# Shaping a minibinder for a HAD family phosphatase

The starting design is a helical minibinder of 64 residues, set against a mostly helical patch of a HAD family phosphatase from Bacteroidota. Every structure and every shift in binding described here comes from computation, not experiment.

Target sequence: MFDKTPTSEIKALFLDIGGVLISNGWQHQSRYKAIAKFGLKKQEVEARHKLVFVTYESGKITHDEYLDWVIFYEPRTFSKQDFTDFMFTQSVAIAGSIDFFKEIKQKHQLKVFAVSNEGRELNAYRIKHFKLDELFDGYISSCYVHLHKPDTAMLKLASDISHTLPEHALYVDDGKLLTEIASGMGFQTLHFQSLQKTKTLIKTFLFQHGADT

Starting binder sequence: MSDEERERRRRKGEEILRRLARAGDSLDGLRAFKQLPREEQEALLELLANDDDDGIFYRARKAA

Computed backbone of the complex, before any changes:
């Protein structure tokens, strides 16, 4: 019963973007809205999406090519820009989340890295539009590294690049399965369900080691 | 459509998926898809439409 290892000091945050800082911008719900808005054939669009989406999120085809495969496989009455504008507007900040993580980064002197599955152009849009450079020290993004969650290589890469051992990193993701995989790799983990619950829980990871009173 | 016809179409789509998985990386697979007769393209797309995995095409070649 004796010999439990103390929880290690957290020196880095590894954050998912979608479902933690910003909405999950191009998931079933938003695609179904686009299908309805643009009068598309759901079965064909979804099949073509599955044909190319992970290749697109792995940075191996462009946004323009993704649209050619999935939407513009036949002539349309709307432009690629019309579709792109709608697609990108599905990204909405989770109220207060970015500011909260900026606050704890500064207060606890943390390294903060993104660990996310993102298409290159949507990723660039989200970084600029939501000013994510003010929070992140670096991006382990699927479109940059040509890996894709749940491949454990992504978290191993984040650990290596940040020079942070798993026991000193807190991985935050809205995907329960992903946090379980990270826990099995030795990471501290937090399953993001809401900002308010996260604010309470994350303090137990940080205040146990800091001088914060 | 009968259960037998549905199963034949599914097996056809799976055969095509395995063939494309041997084409090389995911880009090679996409190029090979473009060269398929329309009937074969449709069979694969039907298989993908009926699967919940957004990465089934991509991941098939990692298993191969």
């Amino acid at each position: 019963m004796f010999d439990k290892t103390p929880t290690s000091e957290i020196k880095a945050l590894f954050l998912d973007i979608g479902g933690v800082l910003i909405s999950n911008g191009w998931q079933h719900q938003s695609r179904y809205k686009a299908i309805a808005k643009f009068g598309l054939k759901k079965q064909e669009v979804e099949a073509r999406h599955k044909l190319v989406f992970v290749t697109y999120e792995s940075g191996k085809i462009t946004h323009d090519e993704y649209l050619d495969w999935v939407i513009f496989y036949e002539p349309r009455t709307f432009s690629k820009q019309d579709f792109t504008d709608f697609m990108f507007t599905q990204s909405v900040a989770i109220a207060g989340s970015i500011d909260f993580f900026k606050e704890i980064k500064q207060k606890h002197q943390l390294k903060v890295f993104a660990v996310s599955n993102e298409g290159r152009e949507l990723n660039a849009y989200r970084i600029k539009h939501f000013k994510l450079d003010e929070l992140f020290d670096g991006y382990i993004s699927s479109c940059y590294v040509h890996l894709h969650k749940p491949d454990t290589a992504m978290l191993k890469l984040a650990s290596d690049i940040s020079h942070t051992l798993p026991e000193h990193a807190l991985y935050v993701d809205d995907g329960k399965l992903l946090t379980e995989i990270a826990s099995g790799m030795g990471f501290q983990t937090l399953h993001f369900q809401s900002l308010q619950k996260t604010k309470t829980l994350i303090k137990t990871f940080l205040f146990q080691h800091g001088a914060d009173t | 459509m009968s259960d037998e016809e549905r199963e034949r179409r599914r097996r056809k789509g799976e055969e095509i998926l395995r063939r494309l998985a041997r084409a090389g990386d995911s880009l090679d697979g996409l190029r090979a898809f473009k060269q398929l007769p329309r009937e074969e393209q449709e069979a694969l797309l039907e298989l993908l439409a009926n699967d919940d995995d957004d990465g089934i095409f991509y991941r098939a070649r990692k298993a191969a």

From helix 2, the binder's L30, F33 and K34 together cover target L51, V52 and W69, while its S26 and L27 meet target T55 and K60. Helix 3 lays L45, L48 and A49 along the target helix around A47. In the next loop, binder D54 pairs with target R31, and helix 4 brings F57, Y58 and K62 to target L51, V54 and D151, respectively.

Each round edits the parent, the best binder so far.

## The rim around target V54

Q: In round 1, what comes of combining L27→V, G55→Y and I56→L?

A: The combination is predicted to be beneficial, and all three edits enter the parent. Where glycine only grazed target V54, the binder's Y55 rests against both V54 and H148 of the target. Binder V27 keeps the contact with target K60, and position 56 has no lasting partner before or after. Binder L30 also gains target T55 and I61, while D54 loses a hydrogen bond to target H49. The added aromatic surface is a plausible cause, though the edits are not tested separately.

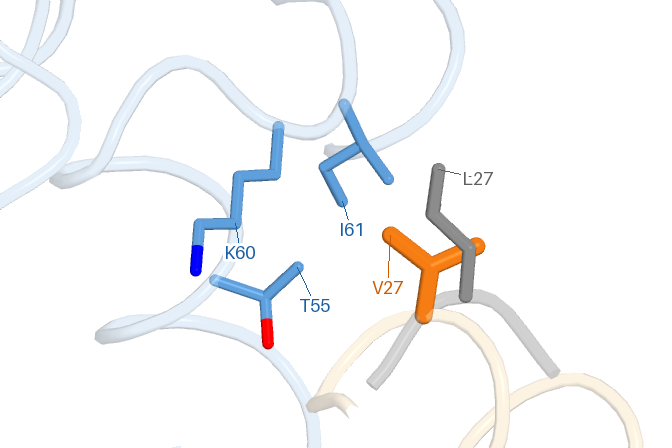
L27→V near target T55, K60 and I61, with the old side chain in gray, the new one in orange and target residues in blue. Throughout, dashed lines are the polar contacts of just the one model drawn; some don't hold up in repeat predictions, and the text doesn't count them.

Q: Round 2 removes a hydroxyl with Y58→F. What follows?

A: The edit is predicted to be neutral, so the parent keeps tyrosine. Either ring lies against target V54, suggesting that the hydroxyl matters little here. The salt bridge from binder K62 to target D151 disappears without evident cost.

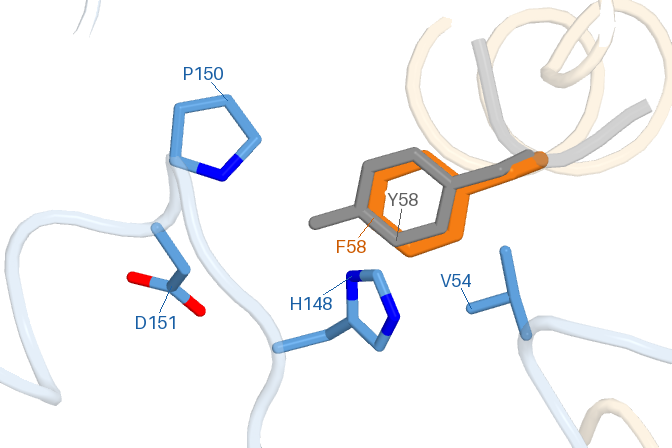
Y58→F with target V54, H148, P150 and D151.

Q: How does D54→T fare in round 3?

A: It is predicted to be harmless, but brings no gain and is not kept. The aspartate hydrogen-bonds to target H28 and pairs with target R31, yet also sits near the negative charge of target E46. Threonine only brushes target H28, H49 and K50. Lost attraction and relieved repulsion may roughly cancel.

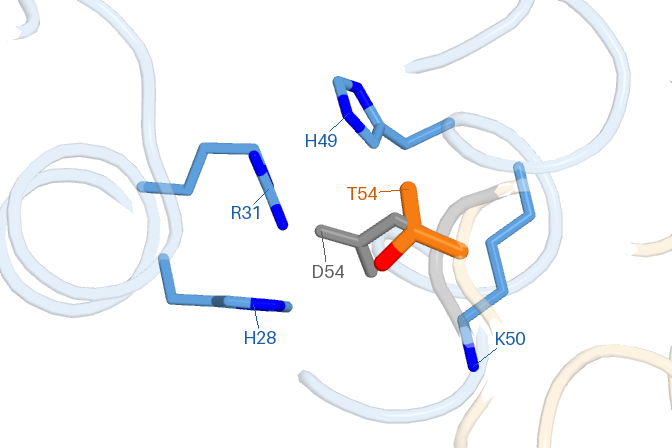
D54→T among target H28, R31, H49 and K50.

## The surface from target A47 to W69

Q: What do S26→Q, L30→V and L45→F do together in round 4?

A: They are predicted to be strongly deleterious, and the parent stands. Binder L30 spans target L51, V52, T55, I61 and W69, of which the shorter valine reaches only W69. Binder V27 also leaves target K60. There are gains: the glutamine adds target V52 and a hydrogen bond to the backbone of target L51, and the phenylalanine adds target E44. An underfilled hydrophobic patch may outweigh these, although any of the edits could contribute.

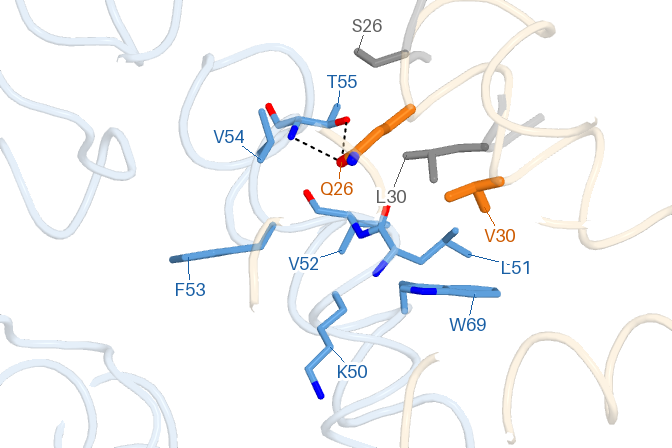
L30→V and S26→Q beside target L51, V52, T55 and W69.

Q: Round 5 introduces K34→R and Q35→R. With what result?

A: The prediction is neutral, and neither edit is carried forward. Arginine at 34 leans on target W69 as lysine does, probably because both offer a long aliphatic stem and a positive tip. Binder position 35 makes no sustained contact in either form.

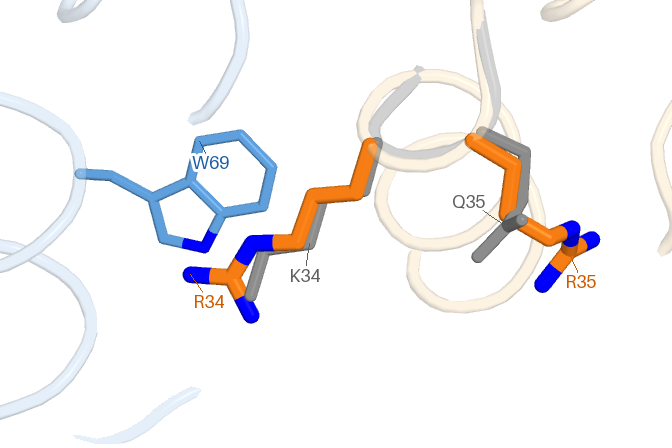
K34→R and Q35→R with target W69.

Q: What happens with L48→Y and N50→V in round 6?

A: This pair is predicted to be very harmful and is dropped. Like leucine, the tyrosine touches target A47, K50 and L51 and keeps a backbone hydrogen bond to that lysine. The valine gives up a faint contact with target Q43. Elsewhere, binder L30 loses target I61, and binder K62 loses its salt bridge to target D151. The local contacts do not explain so large a decline; a bulky ring might shift how the binder sits.

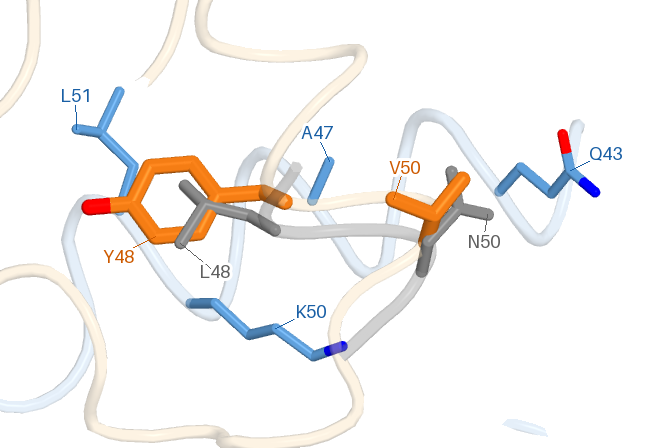
L48→Y and N50→V alongside target Q43, A47, K50 and L51.

Q: Round 7 puts D53→F in the binder's loop. What is the effect?

A: A deleterious effect is predicted, so aspartate stays. The old side chain scarcely meets target K50, whereas the ring settles against target K50 and L51. Meanwhile, binder Y55 and Y58 both lose target V54, and binder D54 loses its salt bridge to target R31. The new contact seems to come at its neighbours' expense.

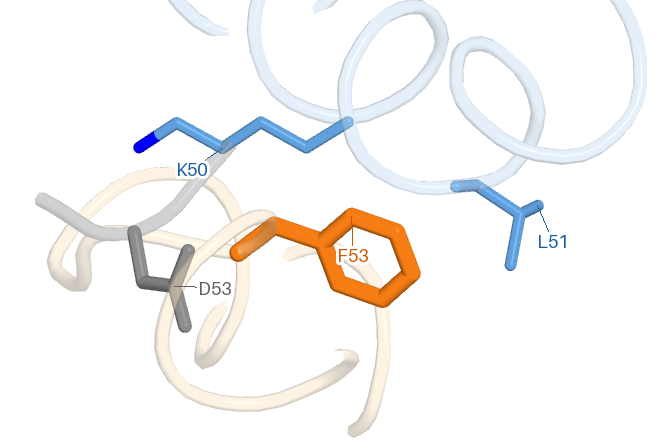
D53→F near target K50 and L51, with the old binder laid onto the new pose.

Q: What does G29→A, in helix 2, do in round 8?

A: It is predicted to be helpful and joins the parent. Neither residue holds a contact with the target, so the interface offers no direct explanation. Alanine favors a helix more than glycine does, and may steady the segment bearing the binder's L30 and F33.

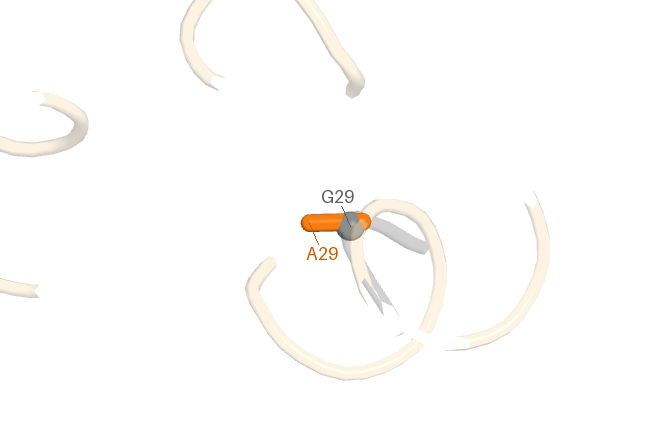
G29→A, with no target residue close enough to be drawn.

Q: How does the design respond to L45→R in round 9?

A: The edit is predicted to be highly deleterious, and leucine remains. Leucine lies against target A47 and R48; arginine keeps the former, loses the latter and forms a salt bridge with target E44. Binder Y55 gains contacts, including a hydrogen bond to target E57, but binder V27, L30 and F33 lose target K60, T55 and W69, respectively. The new polar interactions apparently cannot make up for looser packing along helix 2.

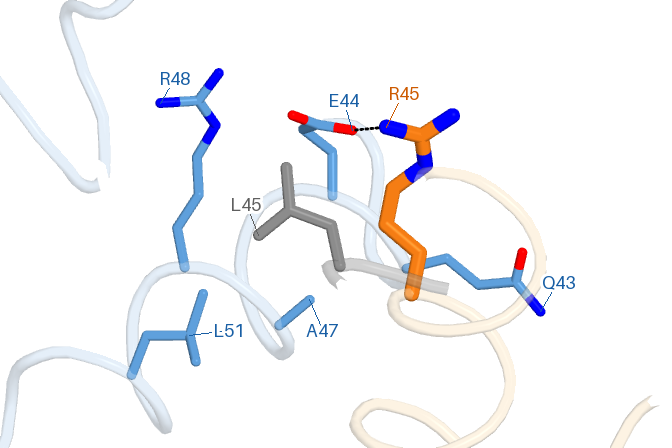
L45→R facing target E44, A47 and R48.

Q: Round 10 combines L30→F, K34→E and Y58→D. How does it turn out?

A: The set is predicted to be very harmful, and none of it is kept. Phenylalanine retains target V52 and W69 and reaches target R48, but gives up target L51 and T55. Glutamate abandons the lysine's contact with target W69, while aspartate still touches target V54. Binder V27 and D54 also lose their links to target K60 and H28. A poorer fit around the tryptophan is a reasonable inference, but no single edit can be blamed.

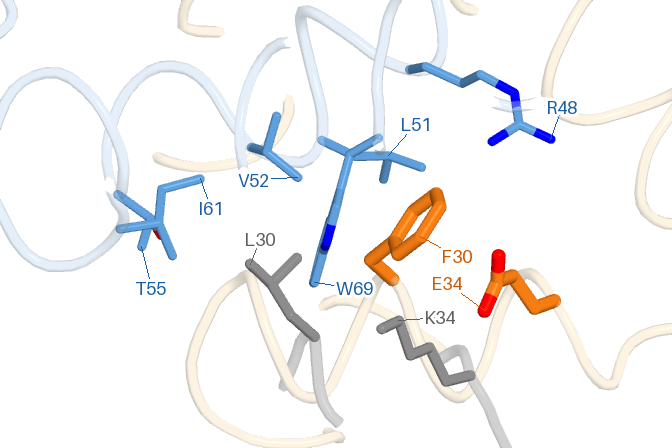
L30→F and K34→E with target R48, L51, V52, T55 and W69.

## The charged edges and the region around target K50

Q: What comes of S26→D and K62→R in round 11?

A: Together they are predicted to be beneficial, and both pass into the parent. The aspartate loses serine's hydrogen bond to target T55 but stays against it, and adds a salt bridge to target K60. Arginine forms another with target D151, which the lysine only grazes in the outgoing parent. Binder Y55 also picks up target F53 and H148. Matching charges at the edges probably helps, though each edit's share is unknown.

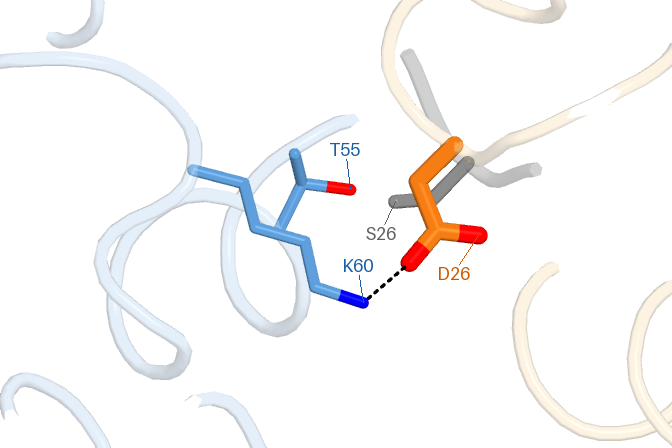
S26→D next to target T55 and K60.

Q: In round 12, where do L48→W, D51→E and Y55→M lead?

A: The result is predicted to be strongly deleterious, leaving the parent unchanged. Tryptophan keeps leucine's partners, target A47, K50 and L51, and the backbone at binder position 51 still bonds to target K50. Methionine holds target V54 and H148 but loses target F53. Binder D54 trades target H28 for R31 and comes near the like charge of target E46. These modest changes leave the cause uncertain; excess bulk at binder position 48 is one possibility.

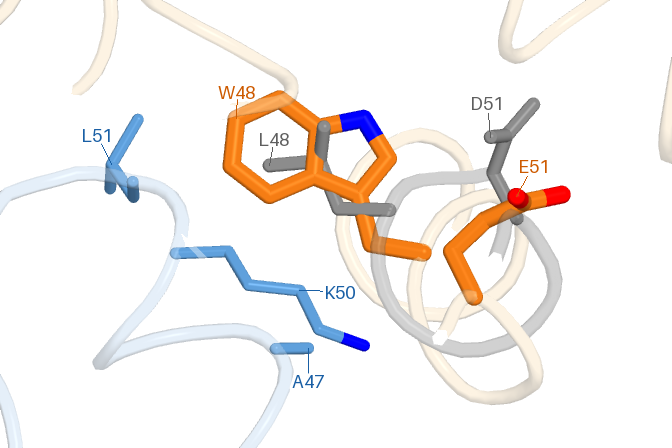
L48→W and D51→E by target A47, K50 and L51.

Q: Round 13 tries L48→E with A49→K. What happens?

A: The pair is predicted to be severely harmful and is set aside. Glutamate keeps target A47 and K50 but loses target L51. Lysine, replacing an alanine with only glancing contacts, reaches target Q43 and forms a salt bridge with target E44. Binder D54 and Y55 lose target H28 and H148. Taken with rounds 6 and 12, this suggests that binder position 48 suits leucine's size and nonpolar character, although it is never edited alone.

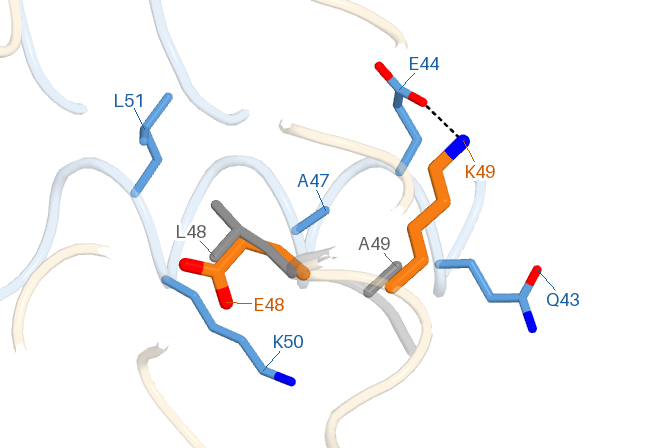
L48→E and A49→K along target Q43, E44, A47, K50 and L51.

Q: What does D54→Y bring in round 14?

A: It is predicted to be neutral, and the parent retains aspartate. That residue now hydrogen-bonds to target H28 and pairs with target K50. Tyrosine instead hydrogen-bonds to target R31 and E46 and lies across target H49, K50 and F53, while binder Y58 gains a bond to the backbone of target V52. Since threonine is also tolerated, this loop position seems to have little influence, however rich its contacts look.

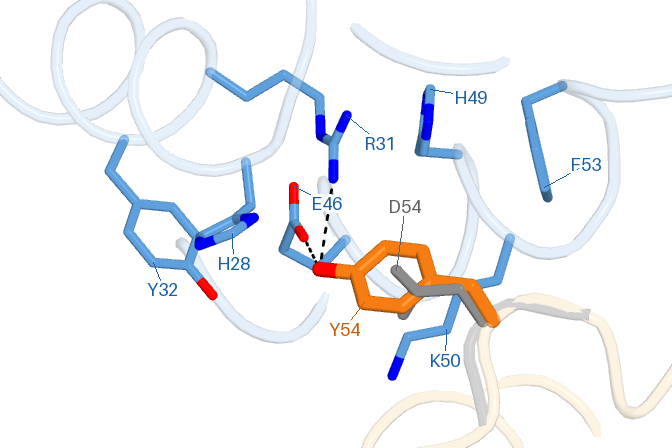
D54→Y amid target H28, R31, E46, H49, K50 and F53.

## The faces of binder helices 2 and 4

Q: What is the effect of L30→R in round 15?

A: This edit is predicted to be highly deleterious and is not adopted. Arginine keeps target V52 and W69 but loses leucine's contacts with target L51, T55 and I61. Binder D26 and V27 both let go of target K60, and binder L45 leaves target R48, although the loop gains polar links to target H28 and R31. A charged group probably suits this largely nonpolar patch poorly. Valine and phenylalanine also cover less of it, so shape appears to matter too.

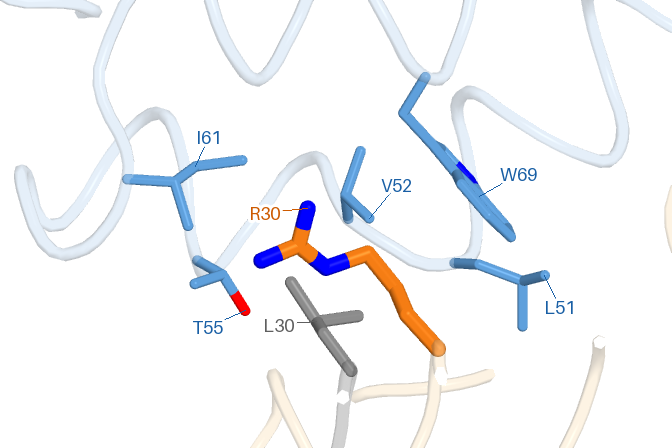
L30→R with target L51, V52, T55, I61 and W69.

Q: Round 16 makes K34→R on its own. How does it compare?

A: The swap is predicted to be harmless, with no advantage, so lysine stays. Both side chains rest on target W69, and binder Y55 loses target H148 at no apparent cost. As in round 5, the two basic residues look interchangeable.

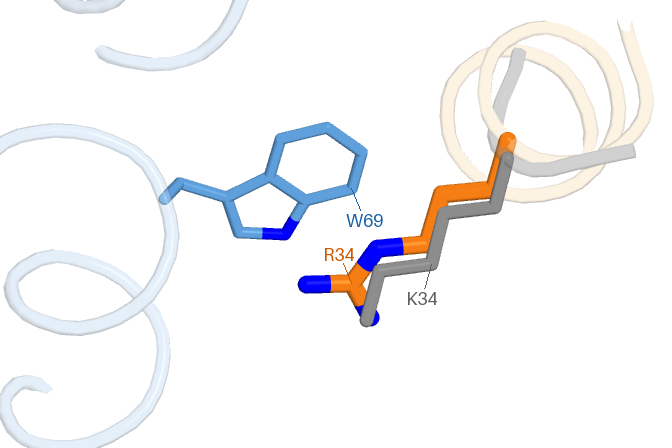
K34→R beside target W69.

Q: What follows from F33→E, D51→Y and Y58→I in round 17?

A: The edits are predicted to be very harmful and are discarded. In the parent, F33 touches target L51 and W69, D51 bonds through its backbone to target K50, and Y58 covers target V54. The variant cannot be placed reliably on the target, so its contacts are unknown. Replacing a central aromatic ring with a charge is a likely problem, but the other edits may share responsibility.

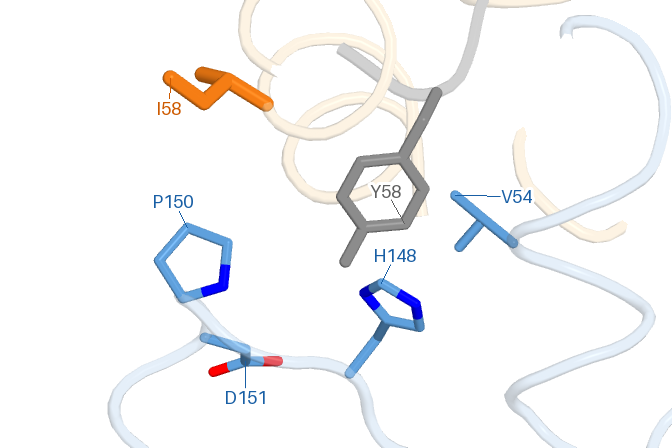
Y58→I near target V54, H148, P150 and D151, with the variant laid onto the parent's pose.

## The whole interface

The best design is the parent from round 11, carrying S26→D, L27→V, G29→A, G55→Y, I56→L and K62→R. Together these edits are predicted to be strongly beneficial relative to the start, and the interface is modelled with confidence.

Final binder sequence: MSDEERERRRRKGEEILRRLARAGDDVDALRAFKQLPREEQEALLELLANDDDDYLFYRARRAA

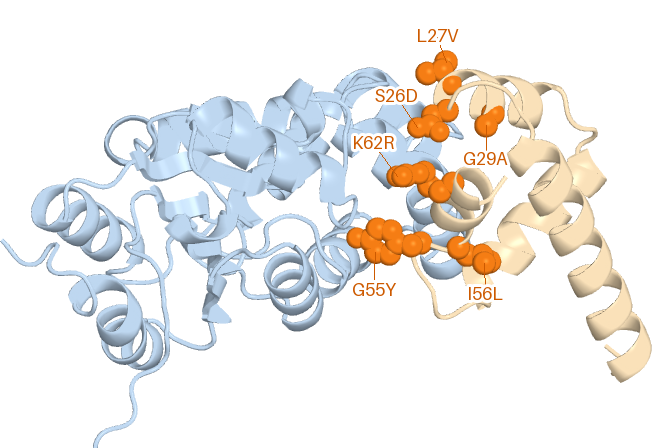
The final complex, with the target in pale blue, the binder in pale orange and side chains that differ from the start as orange spheres.

The predictions favor a closely fitted nonpolar core. Binder L30 and F33 cover the patch around target L51 and W69, binder L45 and L48 flank target A47, and binder F57 also meets target L51. The case for leucine is most direct at 30 and 45, where arginine alone is very costly; the preferences at 33 and 48 rest on combined edits, and 57 is untested.

Around that core, the favored binder has aromatic rings at 55 and 58 beside target V54, an acid at 26 for target K60, arginine at 62 for target D151, and a helix-friendly alanine at 29. Binder position 34 accepts lysine or arginine, and 54 accepts aspartate, threonine or tyrosine.

The predictions argue against charging or resizing the core leucines, placing phenylalanine at binder position 53, or gaining a salt bridge to target E44 at the expense of hydrophobic packing.